Researcher: The target is chicken midkine: AKAKKEKMKKEGSECQDWHWGPCIPNSKDCGLGYREGSCGDESRKLKCKIPCNWKKKFGADCKYKFESWGGCSAKTGVKTRSGILKKALYNAECEEVVYVSKPCTAKMKAKAKAKKGKGKD

The starting binder is: GLARGIRMIIARYLRGFSDHEQREYRAFLMDEIEQIVQENDDESEAEILARVDRFVRRFARYARANR

Structure prediction before any mutation:
């Protein structure tokens, strides 16, 4: 009777079903946290854990195949190349083509530095 | 060369994980390292391996803490 009451109290008395929200991590993205439940005017918090999906943490959802680097622009001081989408993971919304840039030093940039810095010609 | 260095780095940092974990992690790490290598193909082998070492180290530390 007592065990049945305890079980039924959670299921079928005034609060027929508890409605549980999502697990909210105490940290930024994952790990230990809590979820709130409500049942009528009652509320409870339960401990929970969101698995830290290491693939999402350390992996890119969108994988690209990159072309060779373009030449170093003396105007901007960067080189650029494009990548074409190779793989989209976890139903990610990925751009089909992306562009990346890196700093570089061109001959004209080196000459311009010498000109500006009063260096050797 | 580069492939051997990458394999050695992975083995070093995955020591202690189960065989199942190591197999899964190796597959993932190789895909990510391919991206690192492509993105830095203008650097020396030593510089690329340093980037790989830092990446695999961070991953292994995280994986141990969040199993």
């Amino acid at each position: 009777a007592k065990a049945k009451k305890e079980k039924m109290k959670k299921e079928g008395s005034e609060c027929q079903d508890w409605h549980w929200g999502p697990c909210i991590p105490n940290s930024k993205d994952c790990g230990l946290g809590y979820r709130e439940g409500s049942c009528g005017d009652e509320s409870r918090k339960l401990k929970c854990k969101i698995p830290c999906n290491w693939k999402k943490k350390f992996g890119a959802d969108c994988k690209y195949k990159f072309e060779s680097w373009g030449g170093c622009s003396a105007k901007t001081g960067v080189k650029t190349r494009s990548g074409i989408l190779k793989k989209a993971l976890y139903n990610a919304e990925c751009e089909e083509v992306v562009y990346v840039s890196k700093p570089c030093t061109a001959k004209m940039k080196a000459k311009a530095k010498a000109k500006k810095g009063k260096g050797k010609d | 060369g580069l492939a051997r260095g990458i394999r050695m780095i992975i083995a070093r940092y995955l020591r202690g994980f189960s065989d199942h974990e190591q197999r899964e992690y190796r597959a993932f790490l190789m895909d990510e390292i391919e991206q690192i290598v492509q993105e830095n193909d203008d650097e020396s082998e030593a510089e690329i391996l340093a980037r790989v070492d830092r990446f695999v180290r961070r991953f292994a530390r995280y994986a141990r803490a969040n199993r």

Modeller: Every structure and every effect on binding here is computed, not measured.

Researcher: The first variant is A63M, in the binder's third helix, where Ala63 has no steady contact with the target. Does it loosen the binder's hold?

Modeller: No, the predicted hold becomes firmer, and this variant becomes the current lead. Met63 rests against the target's Trp54. Its long, flexible, nonpolar side chain probably spans a gap that alanine cannot.

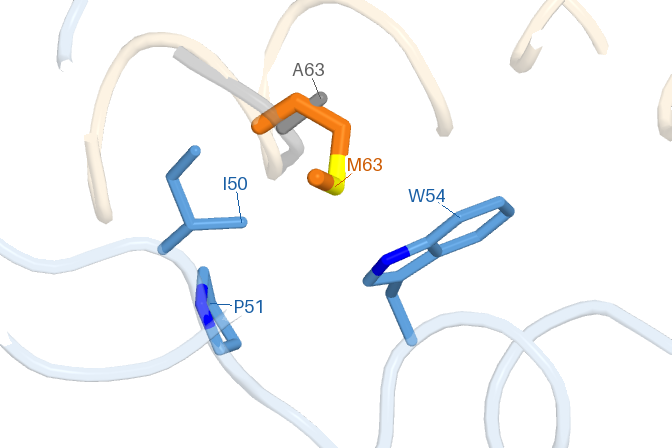
A63M near target Ile50, Pro51 and Trp54, with the old binder laid onto the new pose, the old side chain gray, the new one orange and target residues blue. In every panel, a dashed line is a polar contact in that particular model; the text follows the consensus of the predictions, so the two can differ.

Researcher: In helix 2, binder Gln35 lies against target Lys63 and hydrogen-bonds to the backbone of target Tyr64. Does Q35D leave binding better or worse than in the current lead?

Modeller: Neither; predicted binding is about equal, so Gln35 stays. Aspartate forms a salt bridge with target Lys63 but gives up the backbone bond. The two may offset each other, and new hydrogen bonds elsewhere bring no clear benefit.

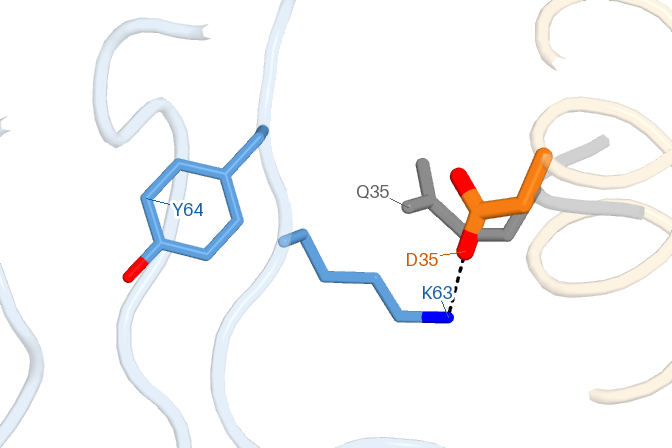
Q35D beside target Lys63 and Tyr64.

Researcher: Binder Tyr25, also in helix 2, leans on target Trp54. What happens to binding with Y25F?

Modeller: It is predicted to be roughly unchanged, and the current lead keeps tyrosine. Phe25 has no steady target contact. Binder Gln35 also loses its bond to target Tyr64, while binder Tyr62 gains one to target Asn53. The hydroxyl at position 25 seems to matter little overall.

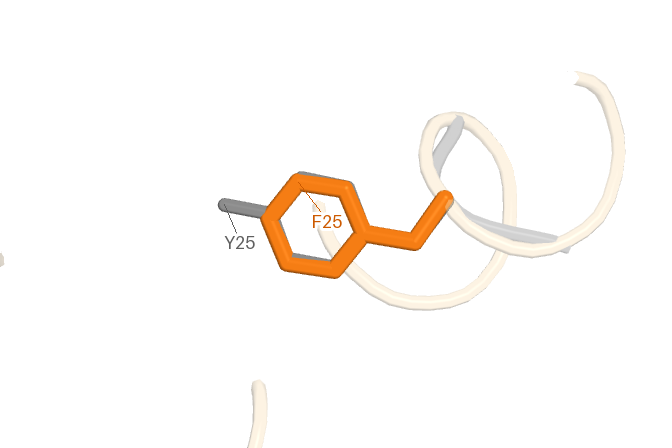
Y25F, with the old binder laid onto the new pose and no target residue near enough to draw.

Researcher: Binder His20, in helix 2, makes no lasting contact with the target. Following H20V, how does the binder compare with the current lead?

Modeller: It is predicted to bind better, so H20V joins A63M. Val20 sits against target Pro22, and a small hydrophobic side chain plausibly suits that nonpolar ring. Elsewhere, binder Glu21 gains a salt bridge to target Arg35 and binder Met63 reaches target Pro51, so the benefit may be spread over several contacts.

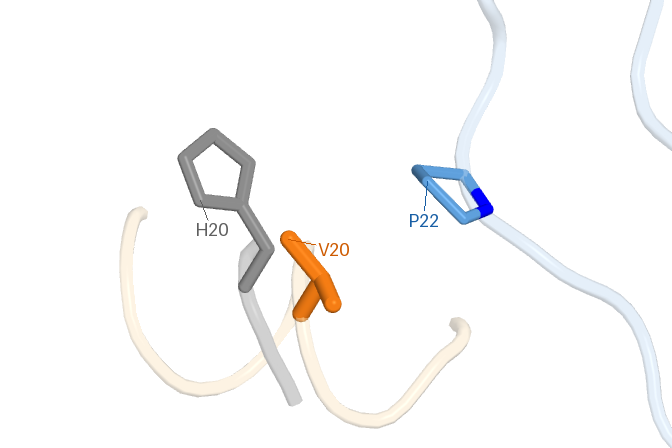
H20V beside target Pro22.

Researcher: Binder Asn66, in helix 3, touches target Pro51. Would N66W be likely to compromise the hold?

Modeller: Yes, the modelled hold weakens, and Asn66 is retained. Tryptophan covers both Pro51 and Lys49 of the target, but the bridge from binder Glu21 to target Arg35 disappears, and distant contacts around binder Glu39 and Asp42 rearrange. The bulky ring may shift the whole binder, costing more than it adds locally.

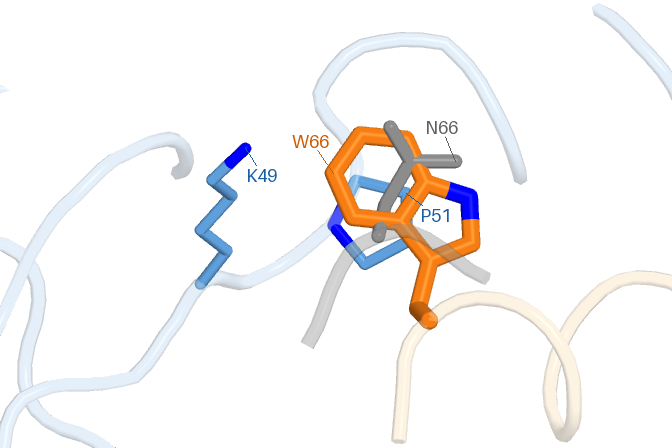
N66W with target Lys49 and Pro51.

Researcher: Binder Phe28, in helix 2, nestles among target Trp54, Lys55, Phe58 and Gly59. Tell me whether F28D affects binding.

Modeller: It seems to: predicted binding weakens sharply, and the mutation is dropped. The binder cannot be placed reliably, so there are no new contacts to describe. A short, charged side chain presumably leaves this largely hydrophobic site unfilled and is costly to withdraw from water.

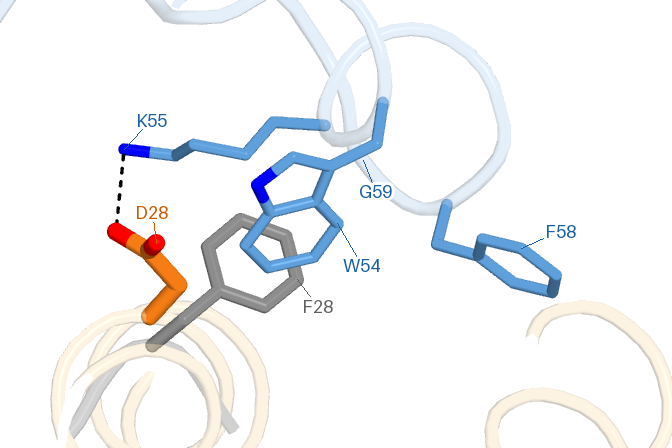
F28D with target Trp54, Lys55, Phe58 and Gly59.

Researcher: In helix 3, binder Tyr62 lies across target Pro51, Lys57 and Phe58. Does Y62K reduce how well the binder holds on?

Modeller: Yes, the predicted hold is greatly reduced, so Tyr62 stays. No trustworthy arrangement of the complex emerges. My inference is that lysine lacks the flat ring that fits against the target's proline and phenylalanine, and it may also repel target Lys57.

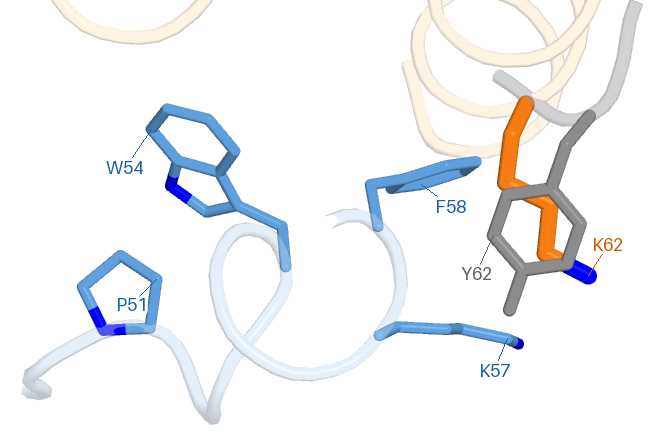
Y62K with target Pro51, Trp54, Lys57 and Phe58.

Researcher: Binder Ser18, in the loop before helix 2, touches target Gly21. Is binding better or worse with S18T than in the current lead?

Modeller: Worse, by prediction, and the variant is set aside. Thr18 finds no steady partner. Some contacts form elsewhere, but binder Glu21 loses target Arg35 and binder Gln38 loses the backbone of target Tyr64. Threonine branches right beside the backbone, which may disturb the loop without offering useful packing in return.

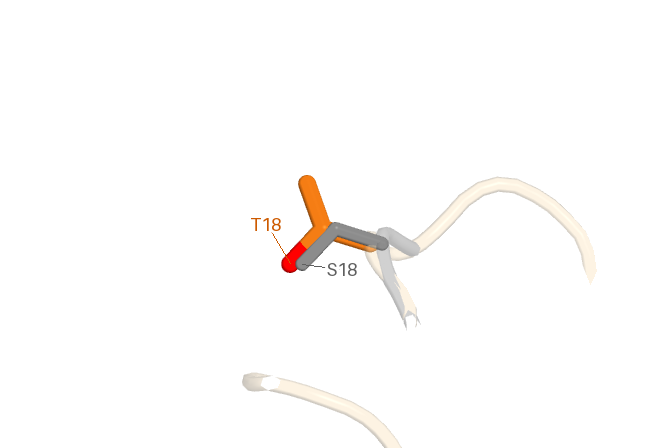
S18T, with the old binder laid onto the new pose and no target residue within drawing distance.

Researcher: Back to binder Phe28, against target Trp54, Lys55, Phe58 and Gly59. What happens if we go with F28Y?

Modeller: Predicted binding gets much weaker, so phenylalanine remains. Tyr28 still contacts target Trp54, Lys55 and Phe58, and even hydrogen-bonds to the target backbone at Lys55 and Gly59. However, binder Tyr62 leaves target Pro51 and Lys57, and binder Glu21 loses its salt bridge. Accommodating the hydroxyl may displace the binder, which would explain why extra hydrogen bonds do not help.

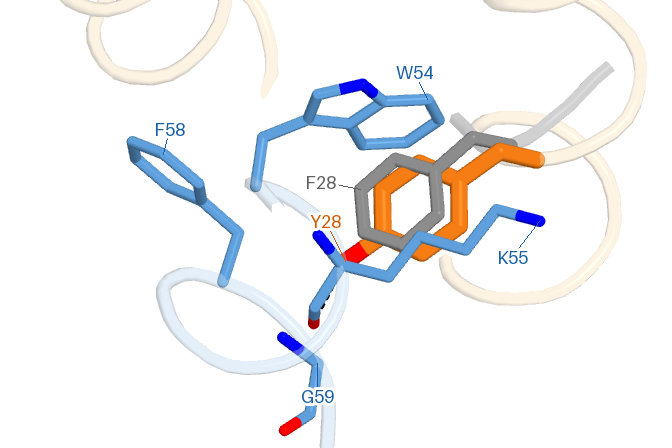
F28Y among target Trp54, Lys55, Phe58 and Gly59.

Researcher: S18W replaces the binder's loop serine, which rests on target Gly21. How does that variant compare with the current lead?

Modeller: It is expected to bind better, and S18W is carried forward with H20V and A63M. Trp18 lies against target Trp20, Arg35 and Leu46, while binder Glu24 gains a salt bridge to target Lys55. The broad indole ring probably reaches a patch that neither serine nor threonine can cover, and it is a good partner for aromatic, aliphatic and arginine side chains.

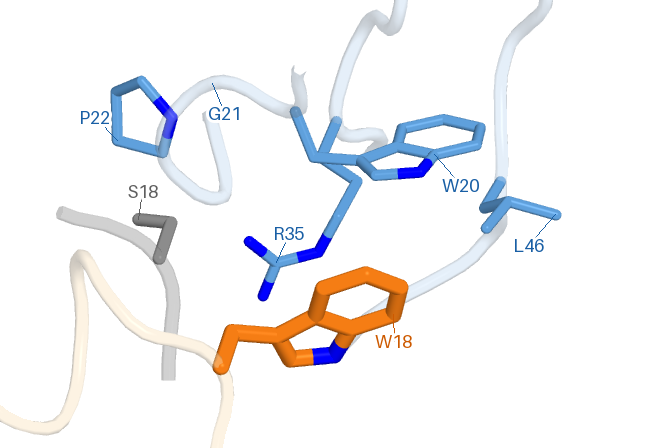
S18W with target Trp20, Gly21, Pro22, Arg35 and Leu46.

Researcher: Binder Tyr62 still contacts target Pro51, Lys57 and Phe58. Would Y62E compromise the hold?

Modeller: Yes, severely in the prediction, and it is not kept. Glu62 forms a salt bridge with target Lys57 and still touches Phe58, but loses Pro51. Farther off, binder Trp18 leaves target Trp20 and binder Val20 changes partners. Since both charges fare badly at position 62, the aromatic ring's packing is probably what counts.

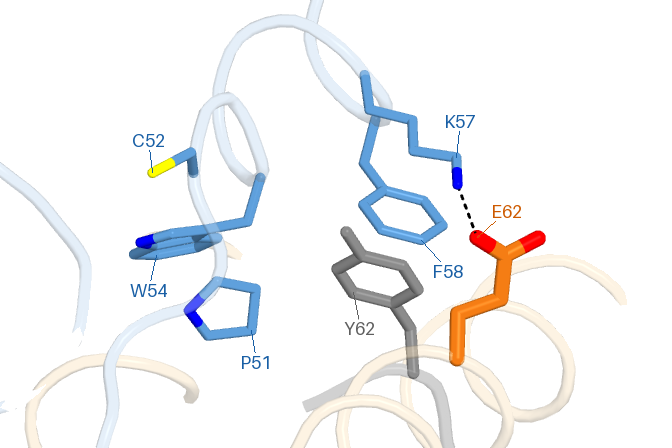
Y62E with target Pro51, Cys52, Trp54, Lys57 and Phe58.

Researcher: Arg67, at the binder's C-terminus, only grazes target Lys49. Does R67D affect binding?

Modeller: It doesn't appear to in the prediction, so the current lead stands. Asp67 is likewise on the fringe of target Lys49. Backbone bonds appear between binder Phe17 and Trp18 and the target's N-terminus, while bonds to target Lys102 are lost. Position 67 is probably too peripheral for its charge to matter much.

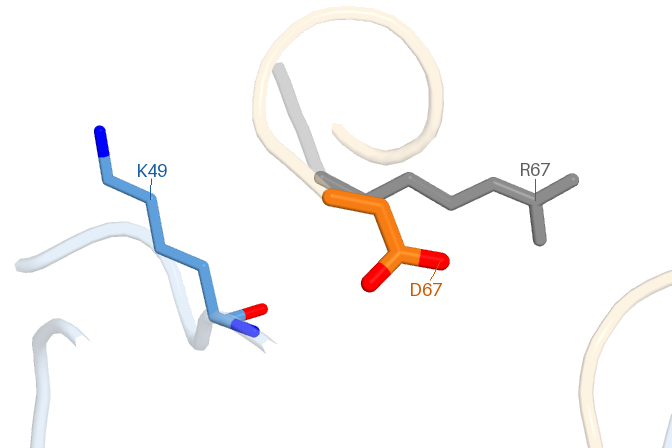
R67D near target Lys49.

Researcher: Binder Asp31, in helix 2, just brushes target Lys63 and Lys87. Does D31W weaken the hold?

Modeller: Yes, the computed hold is reduced, and Asp31 stays. Trp31 presses against target Lys63, Lys87 and Leu89, but binder Gln38 stops packing against target Phe66, and binder Glu39 loses its backbone bond to target Lys102. The large ring may crowd this stretch, and removing a negative charge near lysines could add to the cost.

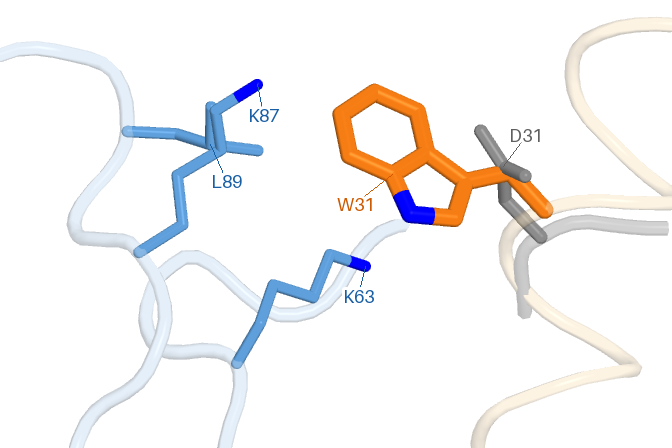
D31W with target Lys63, Lys87 and Leu89.

Researcher: Binder Asp42, in the loop after helix 2, sits against target Trp69 and Lys79 and forms salt bridges with target Lys79 and Lys102. Tell me whether the D42E variant holds the target more or less firmly than the current lead.

Modeller: Neither; modelled binding looks about equal, so aspartate is retained. Glu42 keeps both bridges and the contact with target Trp69, with mixed gains and losses elsewhere. This basic patch seems to accept an acidic side chain of either length.

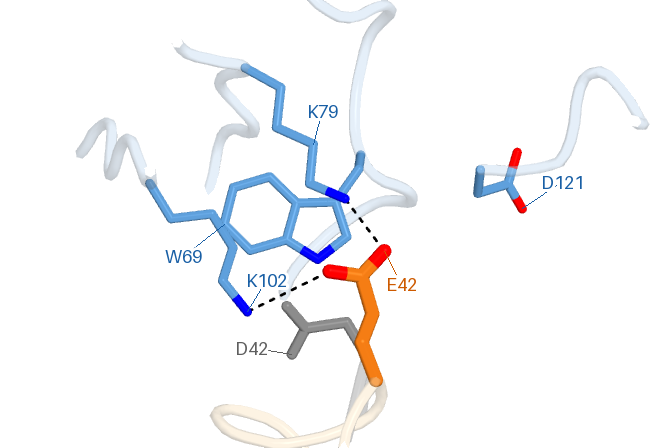
D42E with target Trp69, Lys79, Lys102 and Asp121.

Researcher: Binder Met63, in helix 3, now touches both Pro51 and Trp54 of the target. What happens with M63V?

Modeller: Predicted binding gets far weaker, so methionine stays. Val63 keeps target Trp54 but misses Pro51, and binder Trp18 comes away from target Trp20, Arg35 and Leu46. Valine is shorter, branched and less favorable in a helix, so it may reach Trp54 only through a shift that spoils packing elsewhere.

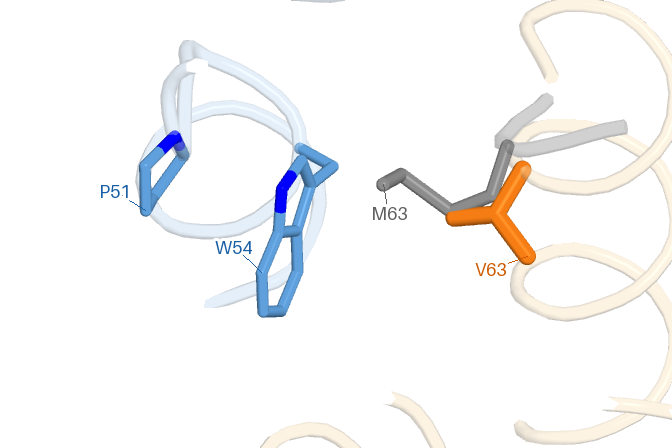
M63V beside target Pro51 and Trp54.

Researcher: Which design is best overall?

Modeller: S18W+H20V+A63M, which is predicted to bind far better than the starting binder, with moderate confidence in its modelled interface. Its sequence is: GLARGIRMIIARYLRGFWDVEQREYRAFLMDEIEQIVQENDDESEAEILARVDRFVRRFARYMRANR

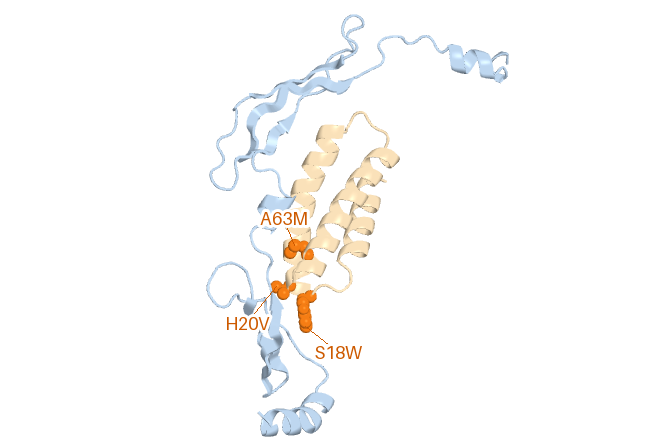
The whole final complex, with the target pale blue, the binder pale orange and the side chains of S18W+H20V+A63M as orange spheres.

Researcher: What does this target want from a binder?

Modeller: The predictions favor hydrophobic cover over target Pro51, Trp54 and Phe58. On the binder, that means phenylalanine at 28, an aromatic ring such as tyrosine at 62 and a long, flexible nonpolar side chain at 63, supported by Phe55 and Phe59. They also favor a large aromatic at binder position 18 for target Trp20, Arg35 and Leu46, and a small hydrophobic residue at binder position 20 for target Pro22.

Around these, the binder's Glu21, Glu24, Glu32, Glu34, Asp41 and Asp42 pair with target lysines and arginines, and its Gln35 and Gln38 bond to the backbone of a target strand, though most of these positions are not tested individually. Binder positions 25, 35, 42 and 67 tolerate the mutations tried.

On the binder, the predictions argue against aspartate or even an added hydroxyl at 28, either charge at 62, threonine at 18, valine at 63, and tryptophan at 31 or 66. New local contacts seem to help only when the rest of the interface stays well seated.